The target, a tetratricopeptide repeat-containing protein from Actinomycetes, poses a problem of mixed chemistry. Its helices present small alanines and larger hydrophobic side chains among polar and charged groups, so a binder must cover the greasy parts without leaving buried polar atoms unpartnered.

Target sequence: MGRVEEAINAHTRARDLHQQVGGAHGEATAWNNLGTALEQVRRFGEAIDAFARSMELFRAVGDNDWAAIAQQNIAEIQQGPGAHDET

Starting binder, 93 residues: SRERAKERREEMVREFKENLKKELPSIGLSEDLKEVIRVSLDSLEGGTLREQYNYLRSIRSYLSRAAEEGGVEIPEKIKQQLDEVLDFIEANR

Co-folded model of the target and the binder:
Amino acid sequence: MGRVEEAINAHTRARDLHQQVGGAHGEATAWNNLGTALEQVRRFGEAIDAFARSMELFRAVGDNDWAAIAQQNIAEIQQGPGAHDET
Amino acid sequence: SRERAKERREEMVREFKENLKKELPSIGLSEDLKEVIRVSLDSLEGGTLREQYNYLRSIRSYLSRAAEEGGVEIPEKIKQQLDEVLDFIEANR
């Protein structure tokens, strides 16, 4: 099933549309979603890049809570894929 | 237990997904944003805790901005369910 690939395409399109209209917060959100989808298909380098772009944009618009989440997503990937079950 | 918490989380996620998918056509969002939300909802079931958290927060962000900046009315039950599932995830991670 191509569900995650469909998600990658949708979030990429959302990123581009927000860029076109200058919606920096929406663009940052799309970058974070794209990173999440890329991580799901184990494209970790690309996922880190997407989360980094998300983090930079969230900081630029003053959303430090979201920026911290993007930073945490990067750290989780760098810590290693296949993290243990968490509760 | 961790297994019971996961089962509860998946139930809450499924219920939220079903309710938002039902309401989404009538919410005054752009078709592009509705598509993004729909694919995010479809990615929730079976996802990891972090994947669900990321997508759910992004949905809340899109809906909150639509309401605050675009004057879009979001059904109260949708806002309540979203906050409840995110609160559960944060409390039980």

The binder meets this surface with its helices 2 and 3. All structures and changes in binding here are predicted, not measured. Each candidate makes swaps in the reference, the best binder so far, and is compared with it.

## Candidate 1

Problem: Binder Lys79, on helix 4, has no steady target contact. Would you expect Lys79→Arg to weaken or strengthen the grip?

Solution: It strengthens the predicted grip, and Arg79 joins the reference. Arginine makes no steady contact either, so the interface does not explain the gain.

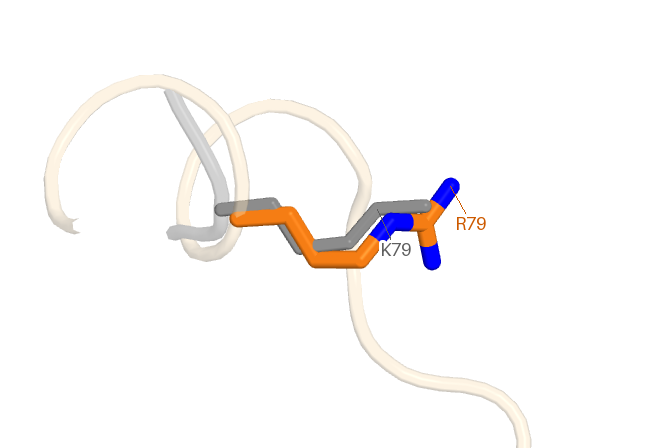
Lys79→Arg, with the old side chain gray and the new one orange; target residues, blue in other close-ups, are too distant to appear. Throughout, dashed lines are the polar contacts of just the one model drawn; the description keeps to bonds found in a majority of the models.

## Candidate 2

Problem: Binder Asp32, on helix 2, rests against target Leu17. Weaker or stronger: the binder with Asp32→Ile?

Solution: Much weaker, by prediction. The binder adopts a different pose, with Ile32 against target Gln20 and Val21. A larger, wholly hydrophobic side chain may fit the original arrangement poorly.

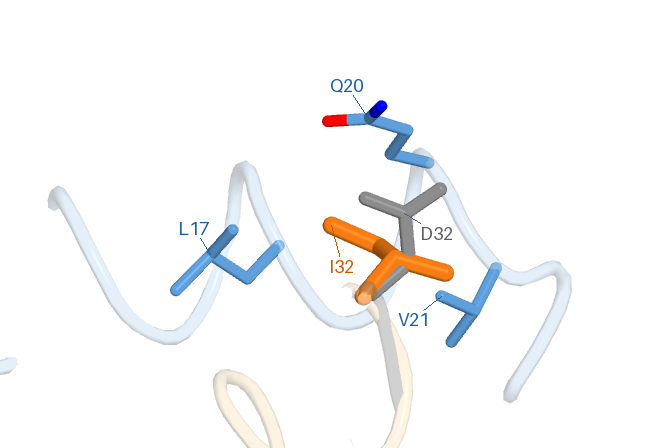
Asp32→Ile with target Leu17, Gln20 and Val21, the old binder laid onto the new pose.

## Candidate 3

Problem: Binder Arg65, on helix 3, lies against target His25. Does Arg65→His weaken or strengthen binding?

Solution: It weakens predicted binding. The new histidine keeps no steady contact, probably because it lacks arginine's reach.

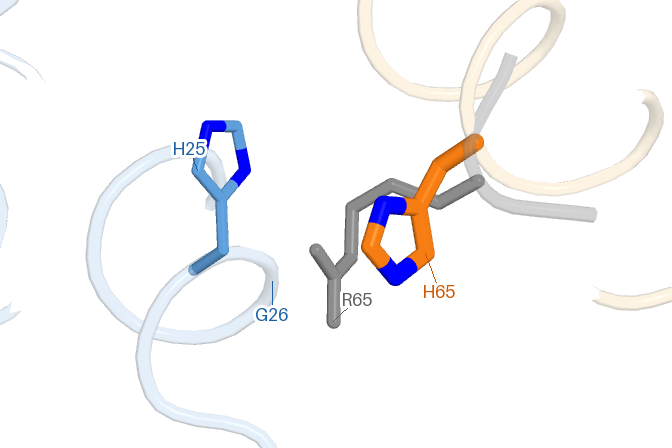
Arg65→His with target His25 and Gly26.

## Candidate 4

Problem: Binder Glu35, on helix 2, grazes target Arg13, while Ser61, on helix 3, hydrogen-bonds to target Trp66. Would Glu35→Asp + Ser61→Leu loosen or tighten the grip?

Solution: The modelled grip loosens greatly. Asp35 has no steady contact, and Leu61 trades the hydrogen bond for packing against target Thr29, Phe58 and Trp66. Either the shortened acid or the bulky leucine could be responsible.

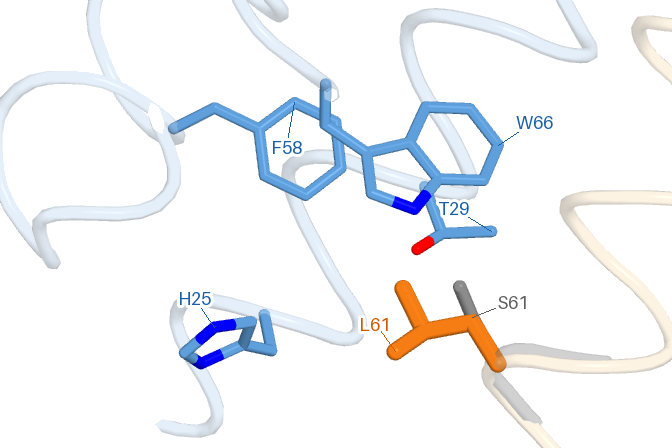
Ser61→Leu with target His25, Thr29, Phe58 and Trp66.

## Candidate 5

Problem: Binder Asn54, on helix 3, hydrogen-bonds to target Thr36 and Asn73. Weaker or stronger with Asn54→Ala?

Solution: Far weaker in the prediction, which no longer places the binder with confidence. An amide can both donate and accept hydrogen bonds, whereas a methyl group does neither, so Asn54 probably anchors the helix.

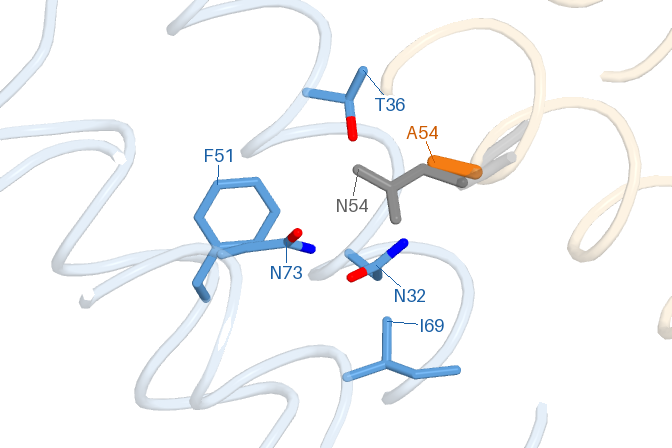
Asn54→Ala with target Asn32, Thr36, Phe51, Ile69 and Asn73.

## Candidate 6

Problem: Binder Arg57, on helix 3, lies across target Trp66 and Ile69; the terminal Arg93 has no steady contact. Does Arg57→Asp + Arg93→His weaken or strengthen binding?

Solution: Predicted binding weakens sharply, and no reliable pose emerges. Asp57 is the likelier cause, since it replaces a long packing side chain with a short acid near target Asp65, but neither swap is tested alone.

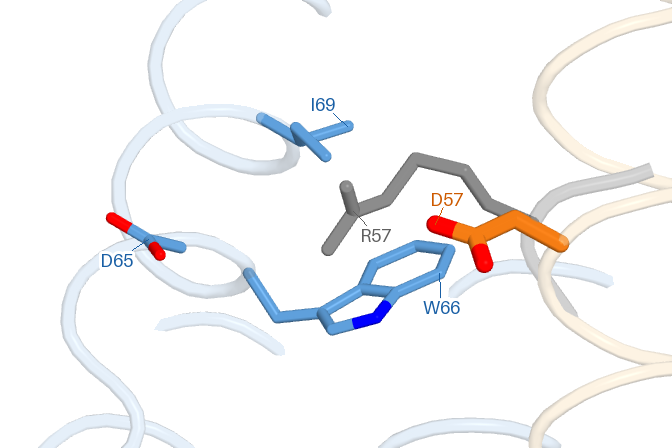
Arg57→Asp with target Asp65, Trp66 and Ile69.

## Candidate 7

Problem: Binder Glu51, on helix 3, touches target Thr36 and Gln40 and hydrogen-bonds to the latter. Should Glu51→Phe weaken or strengthen the grip?

Solution: It strengthens the computed grip, and Phe51 enters the reference. The hydrogen bond goes, and the ring lies against target Thr36, Glu39 and Gln40. Removing a negative charge beside Glu39 while still covering this surface may be what helps.

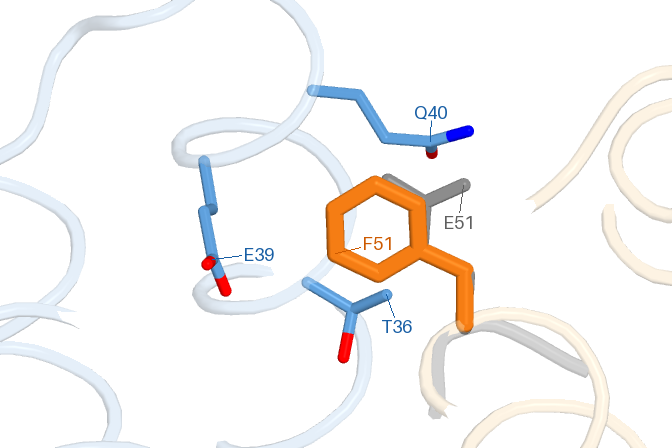
Glu51→Phe with target Thr36, Glu39 and Gln40.

## Candidate 8

Problem: On binder helix 2, Val36 brushes target Ala10, His11 and Ala14, and Asp42 packs against target Arg3 in a salt bridge. Weaker or stronger with Val36→Asn + Asp42→Trp?

Solution: Weaker, as modelled. Asn36 hydrogen-bonds to target His11 and touches Ala14. Trp42 lies against target Arg3 and Glu6 with no salt bridge, and binder Val39 loses touch with Glu6. The indole may crowd this end of the helix, though the swaps cannot be separated.

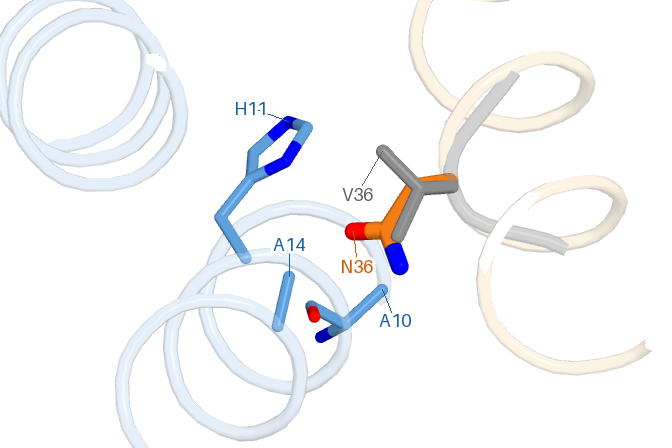
Val36→Asn with target Ala10, His11 and Ala14.

## Candidate 9

Problem: Binder Arg50, on helix 3, forms a salt bridge with target Glu39, hydrogen-bonds to Asn73 and touches Glu76. Does Arg50→Tyr weaken or strengthen binding?

Solution: It greatly weakens predicted binding. The pose shifts, Tyr50 settles on target Trp66, and binder helix 2 loses contact with target Glu6, Ala7 and Leu17. Arginine's positive charge probably holds the binder in register at this acidic patch.

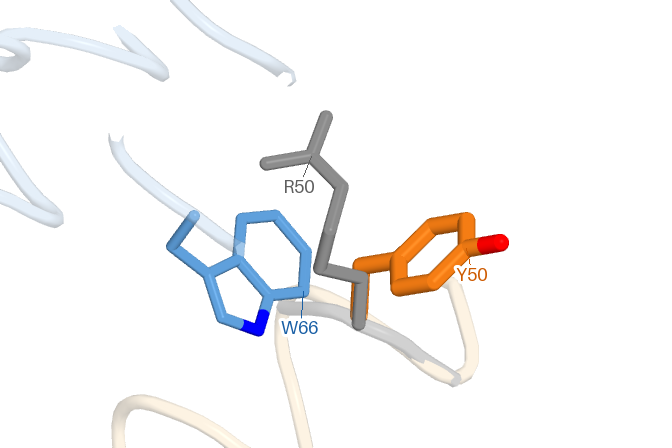
Arg50→Tyr with target Trp66, the old binder laid onto the new pose.

## Candidate 10

Problem: Binder Phe51 covers target Thr36, Glu39 and Gln40. Tyr62, also on helix 3, touches target Thr29 and hydrogen-bonds to the backbone of Ala30. Would Phe51→Gly + Tyr62→Val loosen or tighten the grip?

Solution: The predicted grip is much looser. Gly51 only skims target Thr36 and Gln40, and Val62 hardly reaches Thr29. Binder Tyr53 and Ser58 lose packing on target Ile69 and Trp66, respectively, although binder Arg50 gains a salt bridge to target Glu76 and Arg65 a hydrogen bond to target His25. Both swaps remove bulk, and glycine also destabilizes helices, so either may contribute.

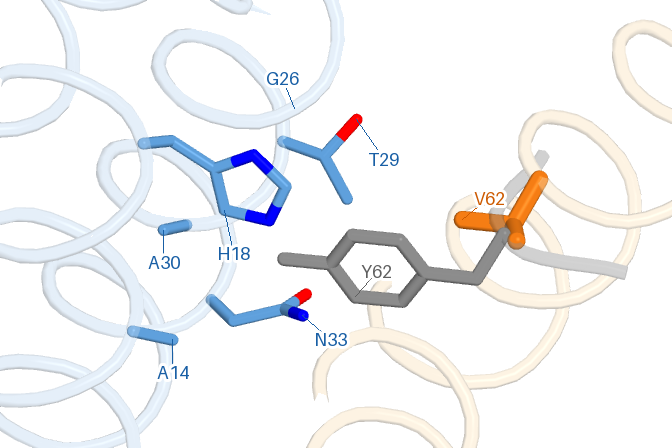
Tyr62→Val with target His18, Gly26, Thr29 and Ala30.

## Candidate 11

Problem: Binder Asp32 sits against target Leu17, and binder Val36 lightly touches target Ala10, His11 and Ala14. Weaker or stronger with Asp32→Thr + Val36→Thr?

Solution: Stronger, by prediction, and both threonines pass into the reference. Thr32 nestles against target Arg13, Ala14 and Leu17, while the binder's Thr36 hydrogen-bonds to target His11 and touches Ala14. Binder Asp42 loses its packing and salt bridge with target Arg3. Threonine's compact pairing of methyl and hydroxyl may suit this partly polar surface, but neither swap can take the credit alone.

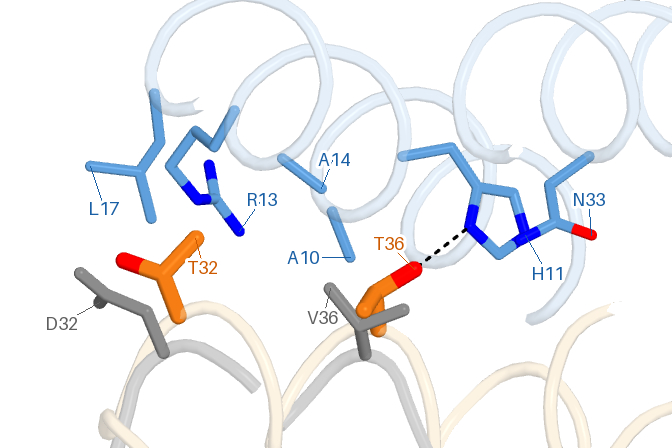
Asp32→Thr + Val36→Thr with target His11, Arg13, Ala14 and Leu17.

## Candidate 12

Problem: Binder Ser40, on helix 2, just reaches target His11 and Asn33. Does Ser40→Thr weaken or strengthen binding?

Solution: Neither; predicted binding is steady, and the reference keeps serine. Threonine touches the same residues just as lightly, so its extra methyl seems to add little.

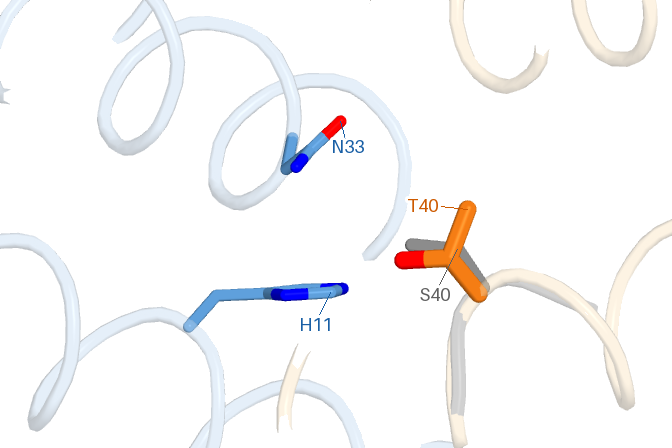
Ser40→Thr with target His11 and Asn33.

## Candidate 13

Problem: Binder Asp42 now meets target Arg3 through a backbone hydrogen bond. Would Asp42→Asn weaken or strengthen the grip?

Solution: Neither; the computed grip is essentially unchanged, and Asp42 stays. Asn42 has no steady contact, suggesting that the link to Arg3 contributes little.

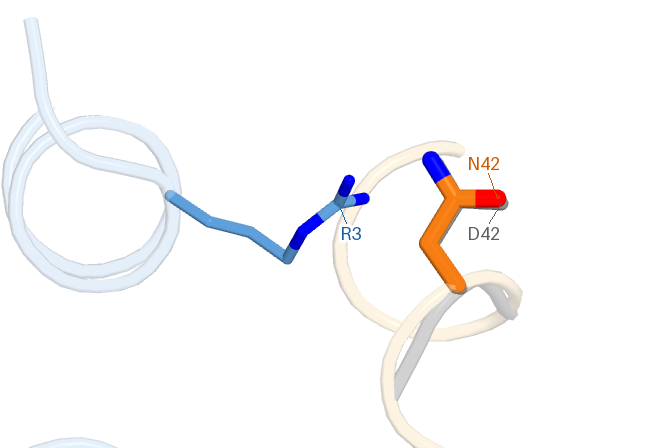
Asp42→Asn with target Arg3.

## Candidate 14

Problem: Binder Val39, on helix 2, sits on target Glu6, Ala7 and Ala10, and binder Phe51 on target Thr36, Glu39 and Gln40. Weaker or stronger with Val39→Phe + Phe51→Gln?

Solution: Neither, as modelled, so the reference stands. Phe39 covers the same residues as valine. Gln51 leaves target Glu39 but keeps Thr36 and Gln40, hydrogen-bonding to the latter, and binder Tyr55 gains packing on Gln40. Both swaps may be tolerated, or their effects may cancel.

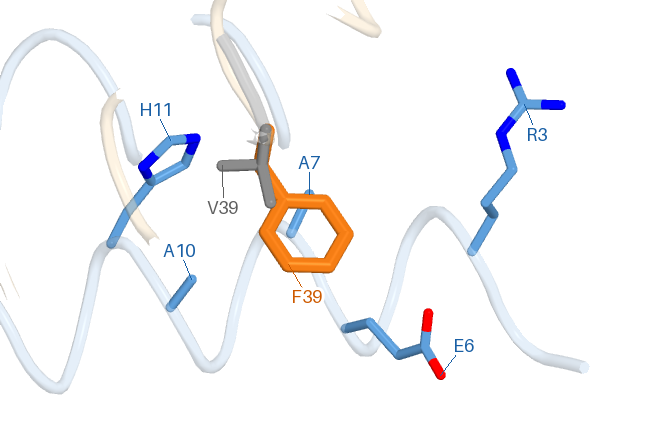
Val39→Phe with target Glu6, Ala7 and Ala10.

## Candidate 15

Problem: Binder Arg50 still engages target Glu39, Asn73 and Glu76. Does Arg50→Met weaken or strengthen binding?

Solution: Predicted binding falls steeply. The binder takes a different pose, with Met50 on target Trp66. Methionine is long and flexible like arginine, so the missing charged, hydrogen-bonding tip is the likely cause.

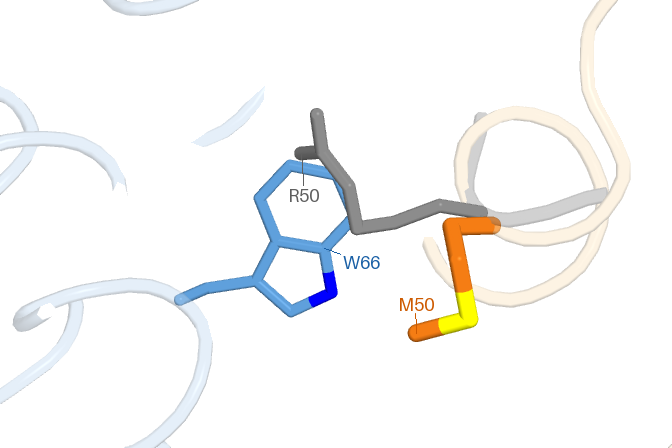
Arg50→Met with target Trp66, the old binder laid onto the new pose.

## Candidate 16

Problem: Binder Glu35 now touches target Ala10 and forms a salt bridge with Arg13, while binder Arg50 meets target Glu39, Asn73 and Glu76. Would Glu35→Asp + Arg50→Trp loosen or tighten the grip?

Solution: The modelled grip loosens greatly, again in a different pose. Asp35 lands on target Leu17, and Trp50 on target Asn32, Phe58 and Trp66. Given the tyrosine and methionine results, losing Arg50 could account for this, leaving the role of Asp35 uncertain.

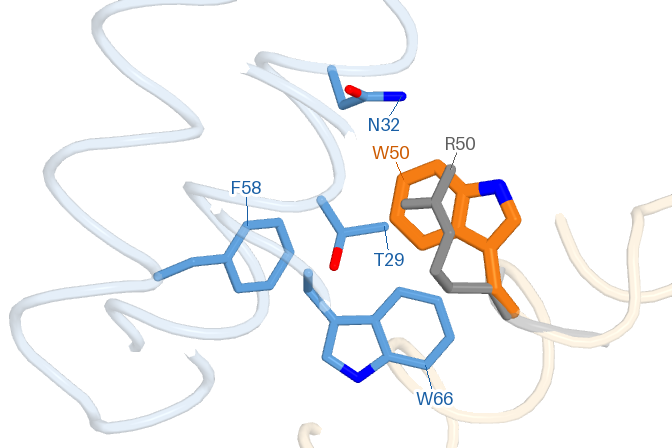
Arg50→Trp with target Thr29, Asn32, Phe58 and Trp66, the old binder laid onto the new pose.

## Candidate 17

Problem: Binder Tyr55, on helix 3, lies against target Asn33 and Thr36 and hydrogen-bonds to Gln40 and the backbone of Ala37. Binder Ser61 hydrogen-bonds to target Trp66. Weaker or stronger with Tyr55→Leu + Ser61→Val?

Solution: Far weaker, by prediction. Leu55 retains only target Thr36, and Val61 presses against target His25, Thr29 and Trp66. Binder Phe51 loses target Glu39, and binder Asn54 loses its hydrogen bond to target Thr36. Each swap removes a bonding hydroxyl, which packing apparently cannot replace, though their shares are unknown.

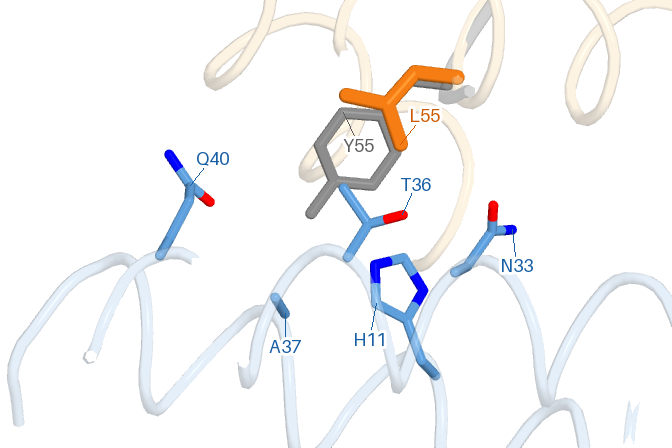
Tyr55→Leu with target Asn33, Thr36, Ala37 and Gln40.

## Candidate 18

Problem: Binder Phe51 lies over target Thr36, Glu39 and Gln40. Does Phe51→Gln alone weaken or strengthen binding?

Solution: Neither; predicted binding holds, and the reference retains Phe51. Gln51 touches target Thr36 and Gln40, and elsewhere binder Arg38 gains a salt bridge to target Glu6. Since glutamine matches phenylalanine, the earlier gain over glutamate probably owes more to losing the charge than to adding a ring.

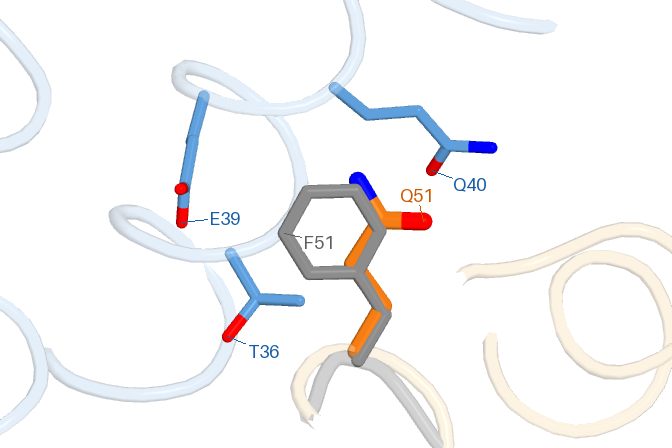
Phe51→Gln with target Thr36, Glu39 and Gln40.

## Candidate 19

Problem: Binder Tyr62 rests on target His18 and Thr29 and hydrogen-bonds to the backbone of Ala30. Would Tyr62→Phe weaken or strengthen the grip?

Solution: Neither; the expected grip is about the same, and Tyr62 remains. Phe62 lies against target His18, Gly26 and Thr29 without the hydrogen bond, suggesting that the ring matters more than its hydroxyl.

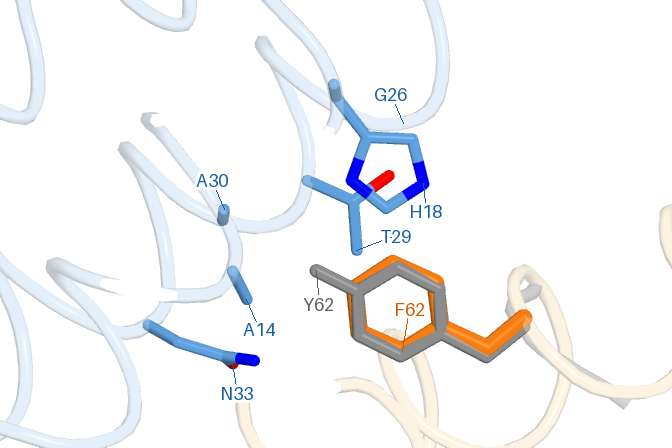
Tyr62→Phe with target His18, Gly26, Thr29 and Ala30.

## What the target asks of a binder

The best design is candidate 11, carrying Asp32→Thr + Val36→Thr + Glu51→Phe + Lys79→Arg. It is predicted to bind far better than the starting binder, with a confidently modelled interface.

Final binder: SRERAKERREEMVREFKENLKKELPSIGLSETLKETIRVSLDSLEGGTLRFQYNYLRSIRSYLSRAAEEGGVEIPEKIRQQLDEVLDFIEANR

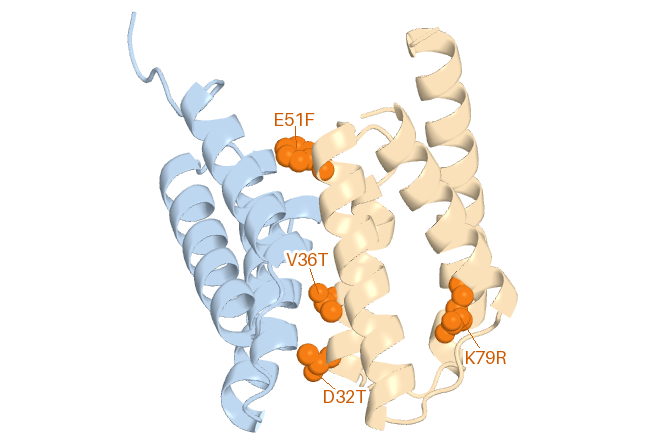
The final complex, with the target pale blue, the binder pale orange and the side chains that differ from the start as orange spheres.

The predictions favor a polar anchor on binder helix 3: Arg50 facing target Glu39, Asn73 and Glu76, and Asn54 bridging target Thr36 and Asn73. Around it they favor an uncharged phenylalanine or glutamine at binder position 51, an aromatic ring at 62 and a long arginine at 65. Binder Tyr55, Arg57 and Ser61 also look worth keeping, although each is changed only in paired swaps.

On binder helix 2, the predictions favor threonines at 32 and 36 together, facing the target stretch from His11 to Leu17. Binder positions 39, 40 and 42 accept some substitutions without benefit. Away from the interface, Arg79 is favored for no evident reason.

The predictions argue against hydrophobic replacements for binder Arg50, alanine at 54, isoleucine at 32 and an acid at 51 and, less certainly, against greasy side chains at 61 or aspartate at 35 or 57.